# Tuning an antibody interface against a bacterial monooxygenase

The target is an antibiotic biosynthesis monooxygenase from Hyphomonadaceae.

Target sequence: MSPFYLFAEISPKPEHFEEARDAVMSIVQQTRDEPGCERFDLFENEAEHRLYLFEEWRDQADLDAHYEKPYTAEVFSKYENWLLRAPAVSKMQKRA

Starting antibody Fv, with its heavy chain (HC) and light chain (LC) each numbered sequentially: VH: QVQLVQSGAEVKKPGASVKVSCKASGYNPFVSFITWVRQAPGQGLEWMGWIDTLDGETNYAQRLQGRVTMTTDTSTSTAYMELRSLRSDDTAVYYCARIRFYADEDRTIAFDPWGQGTLVTVSS VL: DIQMTQSPSSLSASVGDRVTITCRASQSISKYLNWYQQKPGKAPKLLISAASKLQSGVPSRFSGSGSGTDFTLTISSLQPDDFATYYCQQAYSEPWTFGQGTKLEIK

Folding the sequences together gives this model.
């Protein structure tokens, strides 16, 4: 199994930006501790009300297991009403 | 919890094409691989292929190569299966399903959940 | 392609009976076998993955066993809700193929 990389753009409604940030902040360490999570980095652009995740996963199974964690599911449940649109997720290749 | 909702039944003539949609409802980021399986009336299940919705990579069953195209629209969380040059023996219920990858020691896969199915009838 | 052969093609049994359905692969597939249940007019439902791993929400009267080429699905005490067709599927290599199905009818 080859590692793969994800880039996620999270676009909260302005009135929910801090709540959306805090929700994902609350799971960063738990996610980093999961088997097969090699990178889980949260970035923000506060002026644009945007959050970004840069992730590295060992394989698809470990990513799927992450989706099924109760703490992950809770964040995405909250996000249903807090975001302007669904998160934009891109699978990427490392070039350098 | 993700659910897959498919487009409605279709009636087509031989030689036409059909495009069936499969929309992930609830939450989208957890549905990265979609597979398609069809079932002719009174028959078993035939795997048709899959699409990786994150990068568009596909793999088609050899029997259908050249007649099937699978695509995705990530902005609407919808996968599509198009079957061209329809024949009467393409009459079937067409299912989409998520390919679930298990993070157990076996690293197995299974299809879960499934869409409700779309009946495609091909008749003159 | 790996061929999956189920036995029997159909069977009738009474409520309370122990039912066994078998699935044979044309080559070794290790433990990479799934079982699905399908009721008329409905989509298949995953029951068991990896030969023996019961899915959440599936009654404990269902169990699976086997490795290599020979696999079994067992229903320890048949219930009226178990009327369905059962399919095995190998998850070892593409194309991922299904058995032809076993129709279970209650007497």

All structures and outcomes here are computed predictions, and none has been checked by experiment.

## The heavy-chain loops on the target surface

What happens with HC Y27->F, F30->R, F33->G and A103->S? Together they are predicted to destabilize the complex severely. The original residues rest against target F76, Y67, Q60 and A61, respectively. Trading aromatic rings for a charge and a glycine may remove useful packing, but the variant cannot be placed reliably, so its contacts are unknown.

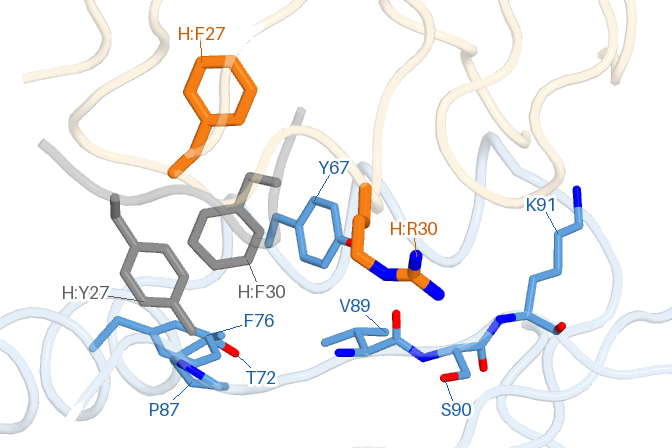
HC F30->R and Y27->F laid onto the earlier pose near target Y67 and F76, with old side chains gray, new ones orange and target residues blue. Each close-up shows one of several predicted models, with close polar atoms joined by dashes; the text counts only contacts that most of the models share.

How does the starting design respond to HC F30->L and D52->E with LC K31->S and Y32->H? This step is predicted to stabilize the complex, and all four substitutions carry forward. HC L30 still lies against target Y67. HC E52 keeps the salt bridge to target K91 and now packs against it too, plausibly thanks to glutamate's extra methylene. HC Y27 and P29 also gain packing, while neither LC position steadily touches the target.

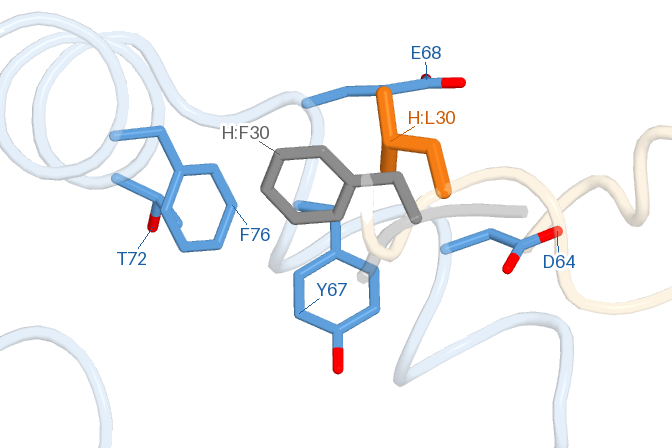
HC F30->L beside target D64, Y67 and E68.

What about HC Y27->R, R98->F, Y102->M and R107->G? The prediction is strong destabilization, so the best design so far stays. In that design, HC Y27 lies against target F76, A86 and P87, and HC R107 pairs with target D59 and D62. Arginine seems ill suited to the nonpolar patch, and glycine cannot form salt bridges, though no dependable pose emerges to confirm either explanation.

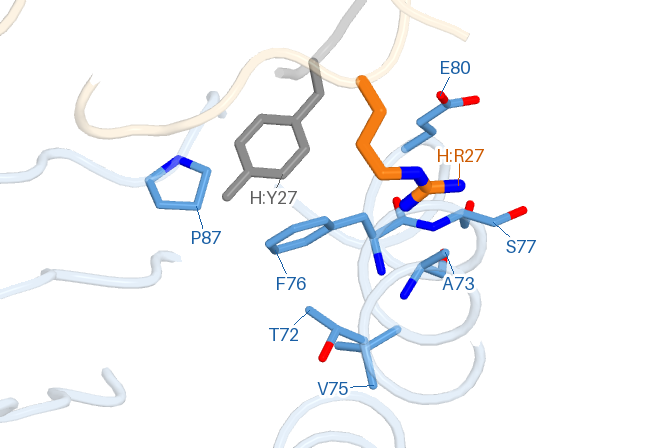
HC Y27->R laid onto the earlier pose, near target F76, E80 and P87.

And if HC Y27->R comes with HC L30->Y, F101->Y and R107->K? This set is also predicted to destabilize the complex greatly. Lysine preserves the charge that faced target D59 and D62, but the residues that met target F76, Y67 and Q60 change as well. With the antibody's placement uncertain, the cause remains open.

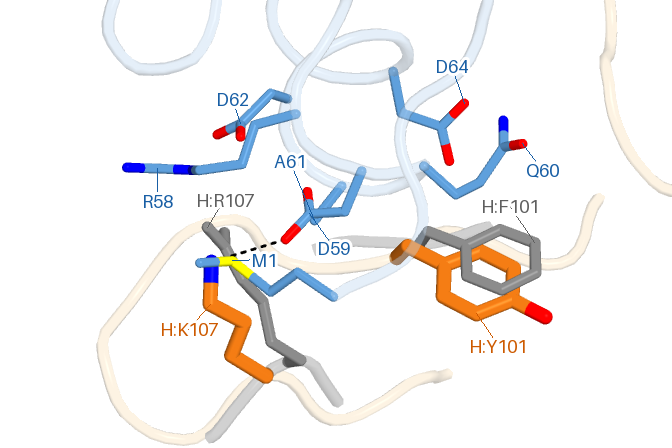
HC R107->K and F101->Y near target D59, Q60, A61 and D62.

## The light chain at the periphery

What does LC K53->N do alone? It is predicted to stabilize the complex and joins the best design so far. Neither lysine nor asparagine makes a lasting target contact here, so direct contacts do not explain the gain. Removing a positive charge might act through longer-range electrostatics or loop positioning.

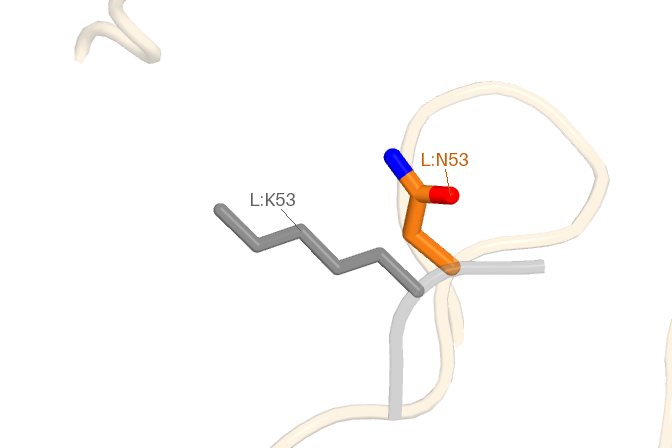
LC K53->N, with no target residue close enough to be drawn.

## Around target Q60, Y67 and K91

Where do HC P29->H, S32->P, L54->A and F101->Y lead? They lead to a large predicted destabilization and are dropped. Proline lacks the hydrogen-bond donors of HC S32, which bonded to target Q60, and alanine offers less surface than HC L54 laid against target V89 and K91. These are chemical inferences, since the variant has no trustworthy pose.

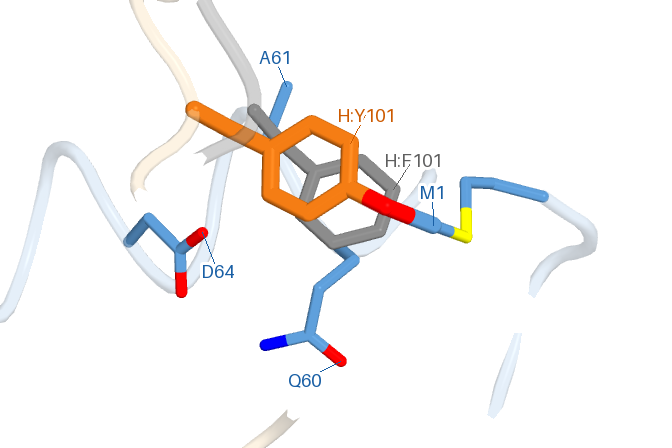
HC F101->Y near target Q60, A61 and D64.

What if the reversions HC L30->F and E52->D accompany HC F33->M and F101->Y? The combination is predicted to destabilize the complex. HC F30 meets target L63 and Y67 but gives up leucine's contacts with target D64 and E68. HC M33 only grazes target Q60, and HC D52 retains the bridge to target K91 without the packing. These losses may outweigh the gains, which include a backbone hydrogen bond from HC Y101 to target D64.

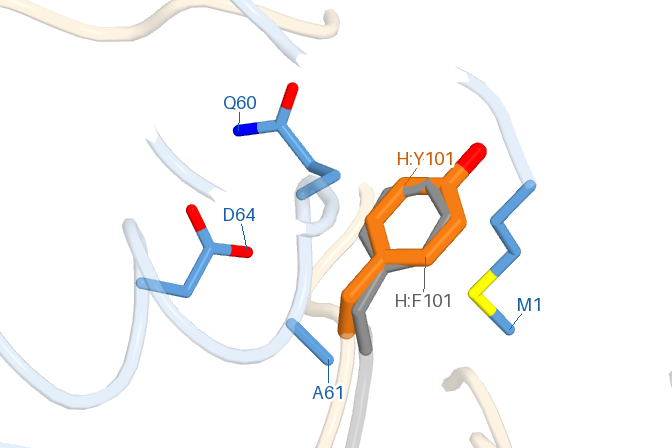
HC F101->Y alongside target M1, Q60, A61 and D64.

How do HC S32->I, F33->H, E52->D and Y102->W fare? A sharply destabilized complex is predicted. HC I32 loses serine's hydrogen bond to target Q60, and the shorter HC D52 again loses packing on target K91. Those changes look the likelier causes, because HC H33 still rests on target Q60 and HC W102, like the tyrosine, merely brushes target A61.

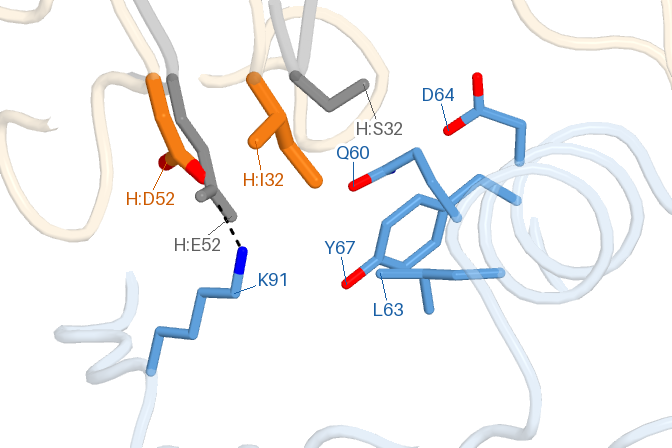
HC E52->D and S32->I with target Q60, L63, Y67 and K91.

What follows from HC Y27->G, S32->N and Y102->F? This step is expected to destabilize the complex. In the best design so far, HC Y27 sits against target Y67, A73 and F76 and hydrogen-bonds to the backbone of that Y67. Glycine instead makes a backbone hydrogen bond to target E80, probably a poor exchange for the ring. HC N32 touches target Q60 without serine's hydrogen bond, and HC F102 remains marginal.

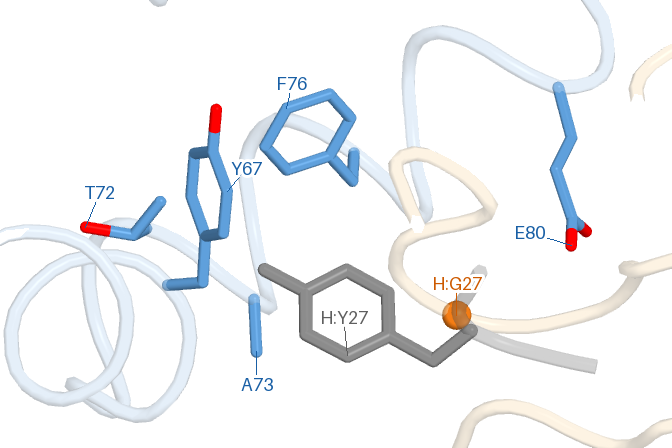
HC Y27->G near target Y67, A73, F76 and E80.

What is the effect of HC P29->A, L30->V and L54->Y? They are predicted to destabilize the complex heavily. HC A29 loses proline's contacts with target Y67 and F76, while HC V30 trades target D64 and E68 for V89. HC Y54 hydrogen-bonds to the backbone of target K91 but leaves V89, and HC E52 stops packing on that lysine. The whole pose moves, perhaps to accommodate the bulkier ring.

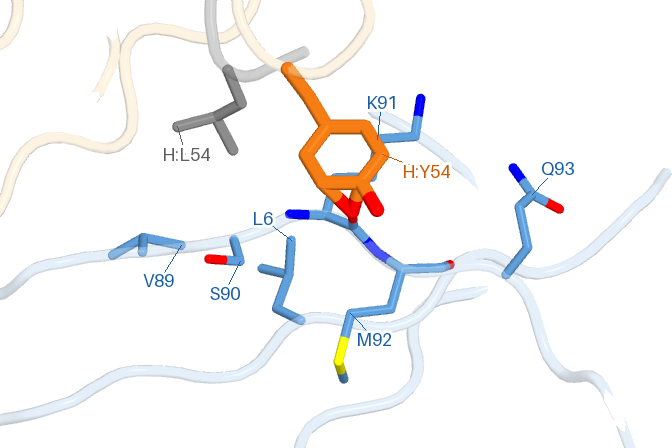
HC L54->Y beside target V89, S90 and K91.

What happens when HC P29->A comes with HC T53->L and LC Y92->L? The trio is predicted to stabilize the complex and is carried forward. None of the new residues steadily touches the target, but their neighbors rearrange. HC N28 gains target Y67, and HC V31 gains packing on target L63 and a backbone hydrogen bond to target Q60. Meanwhile HC L30 leaves target Y67 and E68, and HC S32 loses its bond to target Q60. Releasing proline's backbone constraint may let the loop settle differently, although no substitution is isolated here.

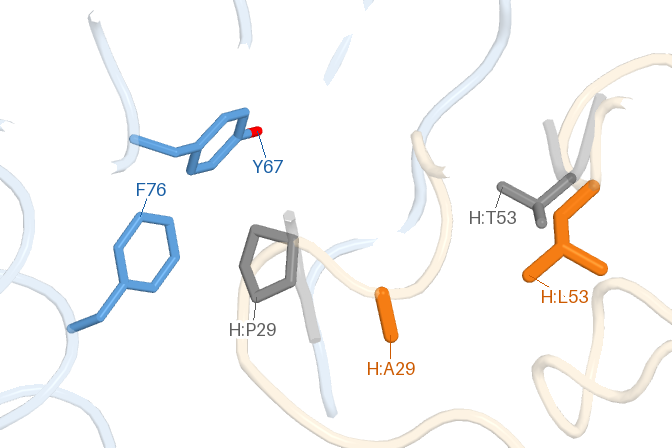
HC P29->A and T53->L, with target Y67 and F76.

## The third heavy-chain loop and the acidic helix

Does HC A103->N make a difference? The predicted stability of the complex is essentially unchanged, so alanine stays. Asparagine keeps the contact with target A61 and extends to target D62 and A65. The cost of taking a polar amide out of water may cancel the extra packing.

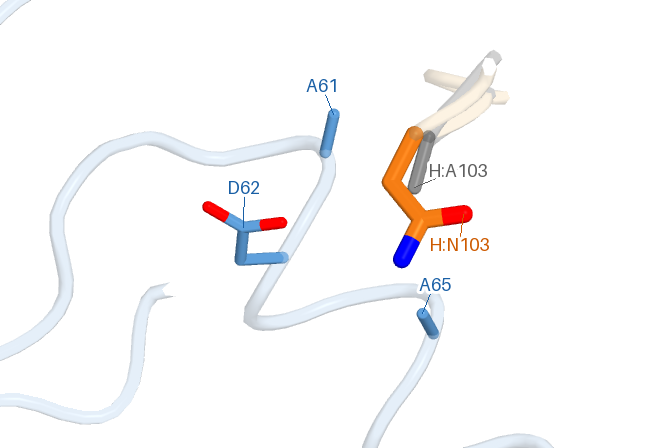
HC A103->N next to target A61, D62 and A65.

What comes of HC L30->M, I99->S, F101->Y and R107->N? Major destabilization is predicted. HC M30 gains packing on target P87 and V89, HC Y101 reaches target M1, and HC S99 stays on the fringe of target D64. However, neutral HC N107 replaces the salt bridges to target D59 and D62 with a hydrogen bond to D59. The result suggests that added packing does not make up for lost charge pairing here.

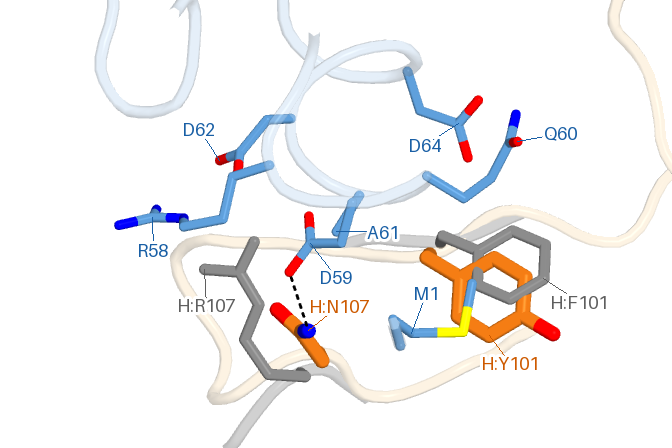
HC F101->Y and R107->N near target M1, D59, Q60 and D62.

How about HC L30->V, R100->K and A103->L? These are predicted to destabilize the complex by a wide margin. HC V30 settles against target V89, and HC K100 preserves the salt bridge to target E68. HC L103 meets target A65 in place of A61, and HC R107 loses its bridge to target D62. The larger leucine may disturb the loop's fit along the helix.

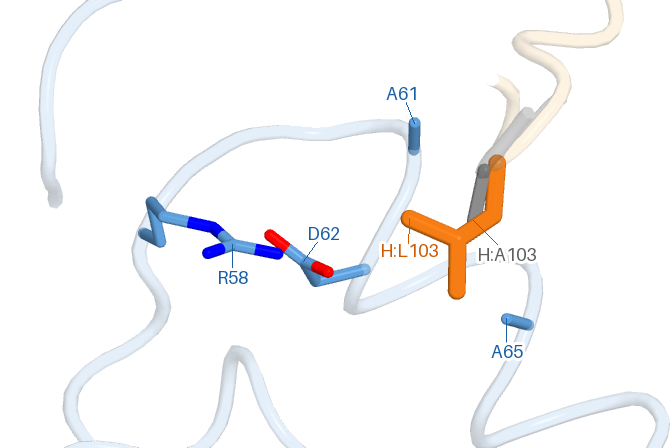
HC A103->L among target R58, A61, D62 and A65.

## The aromatic patch and the charge pairs

What do HC Y27->A, L30->A, D55->M and Y102->S bring? In the prediction, they greatly destabilize the complex. HC A27 still touches target Y67 and F76 but loses target A73 and the hydrogen bond. HC M55 lies against target K91 without aspartate's salt bridge, and the bridge from HC R100 to target E68 disappears too. These polar losses probably matter more than trimming HC L30 and Y102, which hardly met the target.

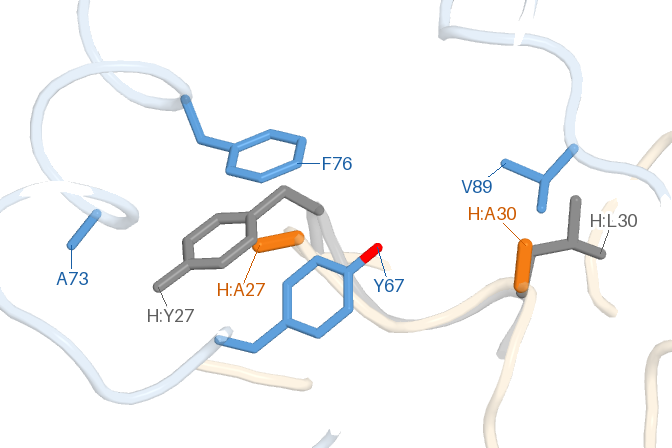
HC Y27->A and L30->A with target Y67, A73, F76 and V89.

How does the interface take HC Y27->D, N28->F, R100->Y and A103->S? The complex is predicted to be strongly destabilized. HC D27 retains only target F76, HC F28 loses target Y67, and HC Y100 touches target E68 without pairing charges. HC S103 stays on target A61. The antibody shifts and HC V31 loses its contacts, possibly because a carboxylate sits poorly on the aromatic patch.

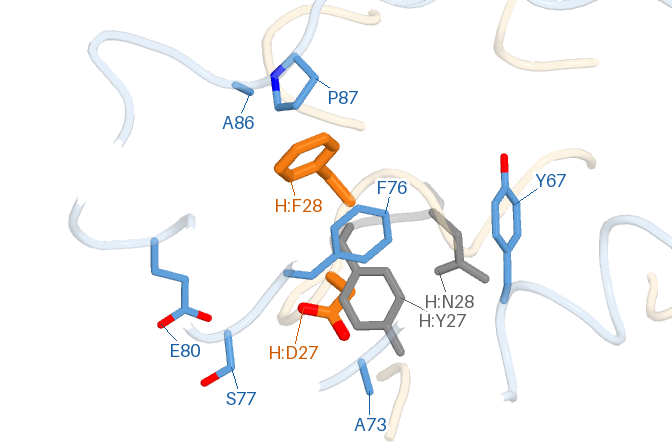
HC Y27->D and N28->F near target Y67, A73, F76 and E80.

What results from HC E52->D, L54->P and R100->Q? They are predicted to destabilize the complex severely. HC D52 keeps its bridge to target K91 but loses the packing, HC P54 no longer reaches target V89, and HC D55 loses its own bridge to the lysine. Neutral HC Q100 only skims target E68. Weakening both charged sites likely contributes to the drop.

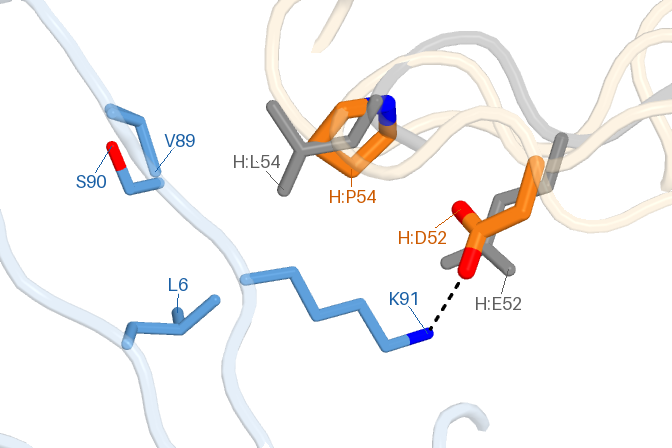
HC L54->P and E52->D beside target L6, V89 and K91.

## The whole interface

The best design overall carries HC P29->A, F30->L, D52->E and T53->L, plus LC K31->S, Y32->H, K53->N and Y92->L. Together they are predicted to stabilize the complex greatly relative to the start, with a confidently modelled interface.

Final sequence: VH: QVQLVQSGAEVKKPGASVKVSCKASGYNALVSFITWVRQAPGQGLEWMGWIELLDGETNYAQRLQGRVTMTTDTSTSTAYMELRSLRSDDTAVYYCARIRFYADEDRTIAFDPWGQGTLVTVSS VL: DIQMTQSPSSLSASVGDRVTITCRASQSISSHLNWYQQKPGKAPKLLISAASNLQSGVPSRFSGSGSGTDFTLTISSLQPDDFATYYCQQALSEPWTFGQGTKLEIK

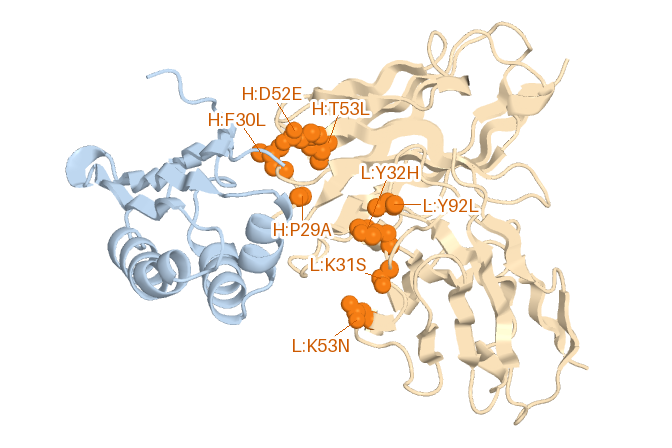
The final complex, with the target pale blue, the binder pale orange and side chains that differ from the start as orange spheres.

At the patch formed by target Y67, A73 and F76, the predictions favor HC Y27, which combines ring packing with a hydrogen bond. Nearby, HC N28 and V31 also cover target Y67, and the rings of HC F33 and F101 rest on target Q60. The backbones of HC V31 and F101 hydrogen-bond to target Q60 and D64, respectively, so loop shape probably matters too.

Elsewhere they favor complementary charges: HC R100 opposite target E68, and HC R107 opposite target D59 and D62. Around target K91, the preferred arrangement is the longer acid HC E52 together with HC D55, while aliphatic HC L54 spans target V89 and K91. Alanine suffices at HC 103, and asparagine is tolerated.

The predictions argue against shrinking or charging HC Y27, neutralizing the salt-bridge partners, or replacing HC F33 or L54. HC F101->Y likewise appears only in losing designs. All of these substitutions come in groups, so their individual costs remain uncertain. Extra contacts alone do not ensure a predicted gain, while positions outside the contact surface, such as LC 53, can provide one.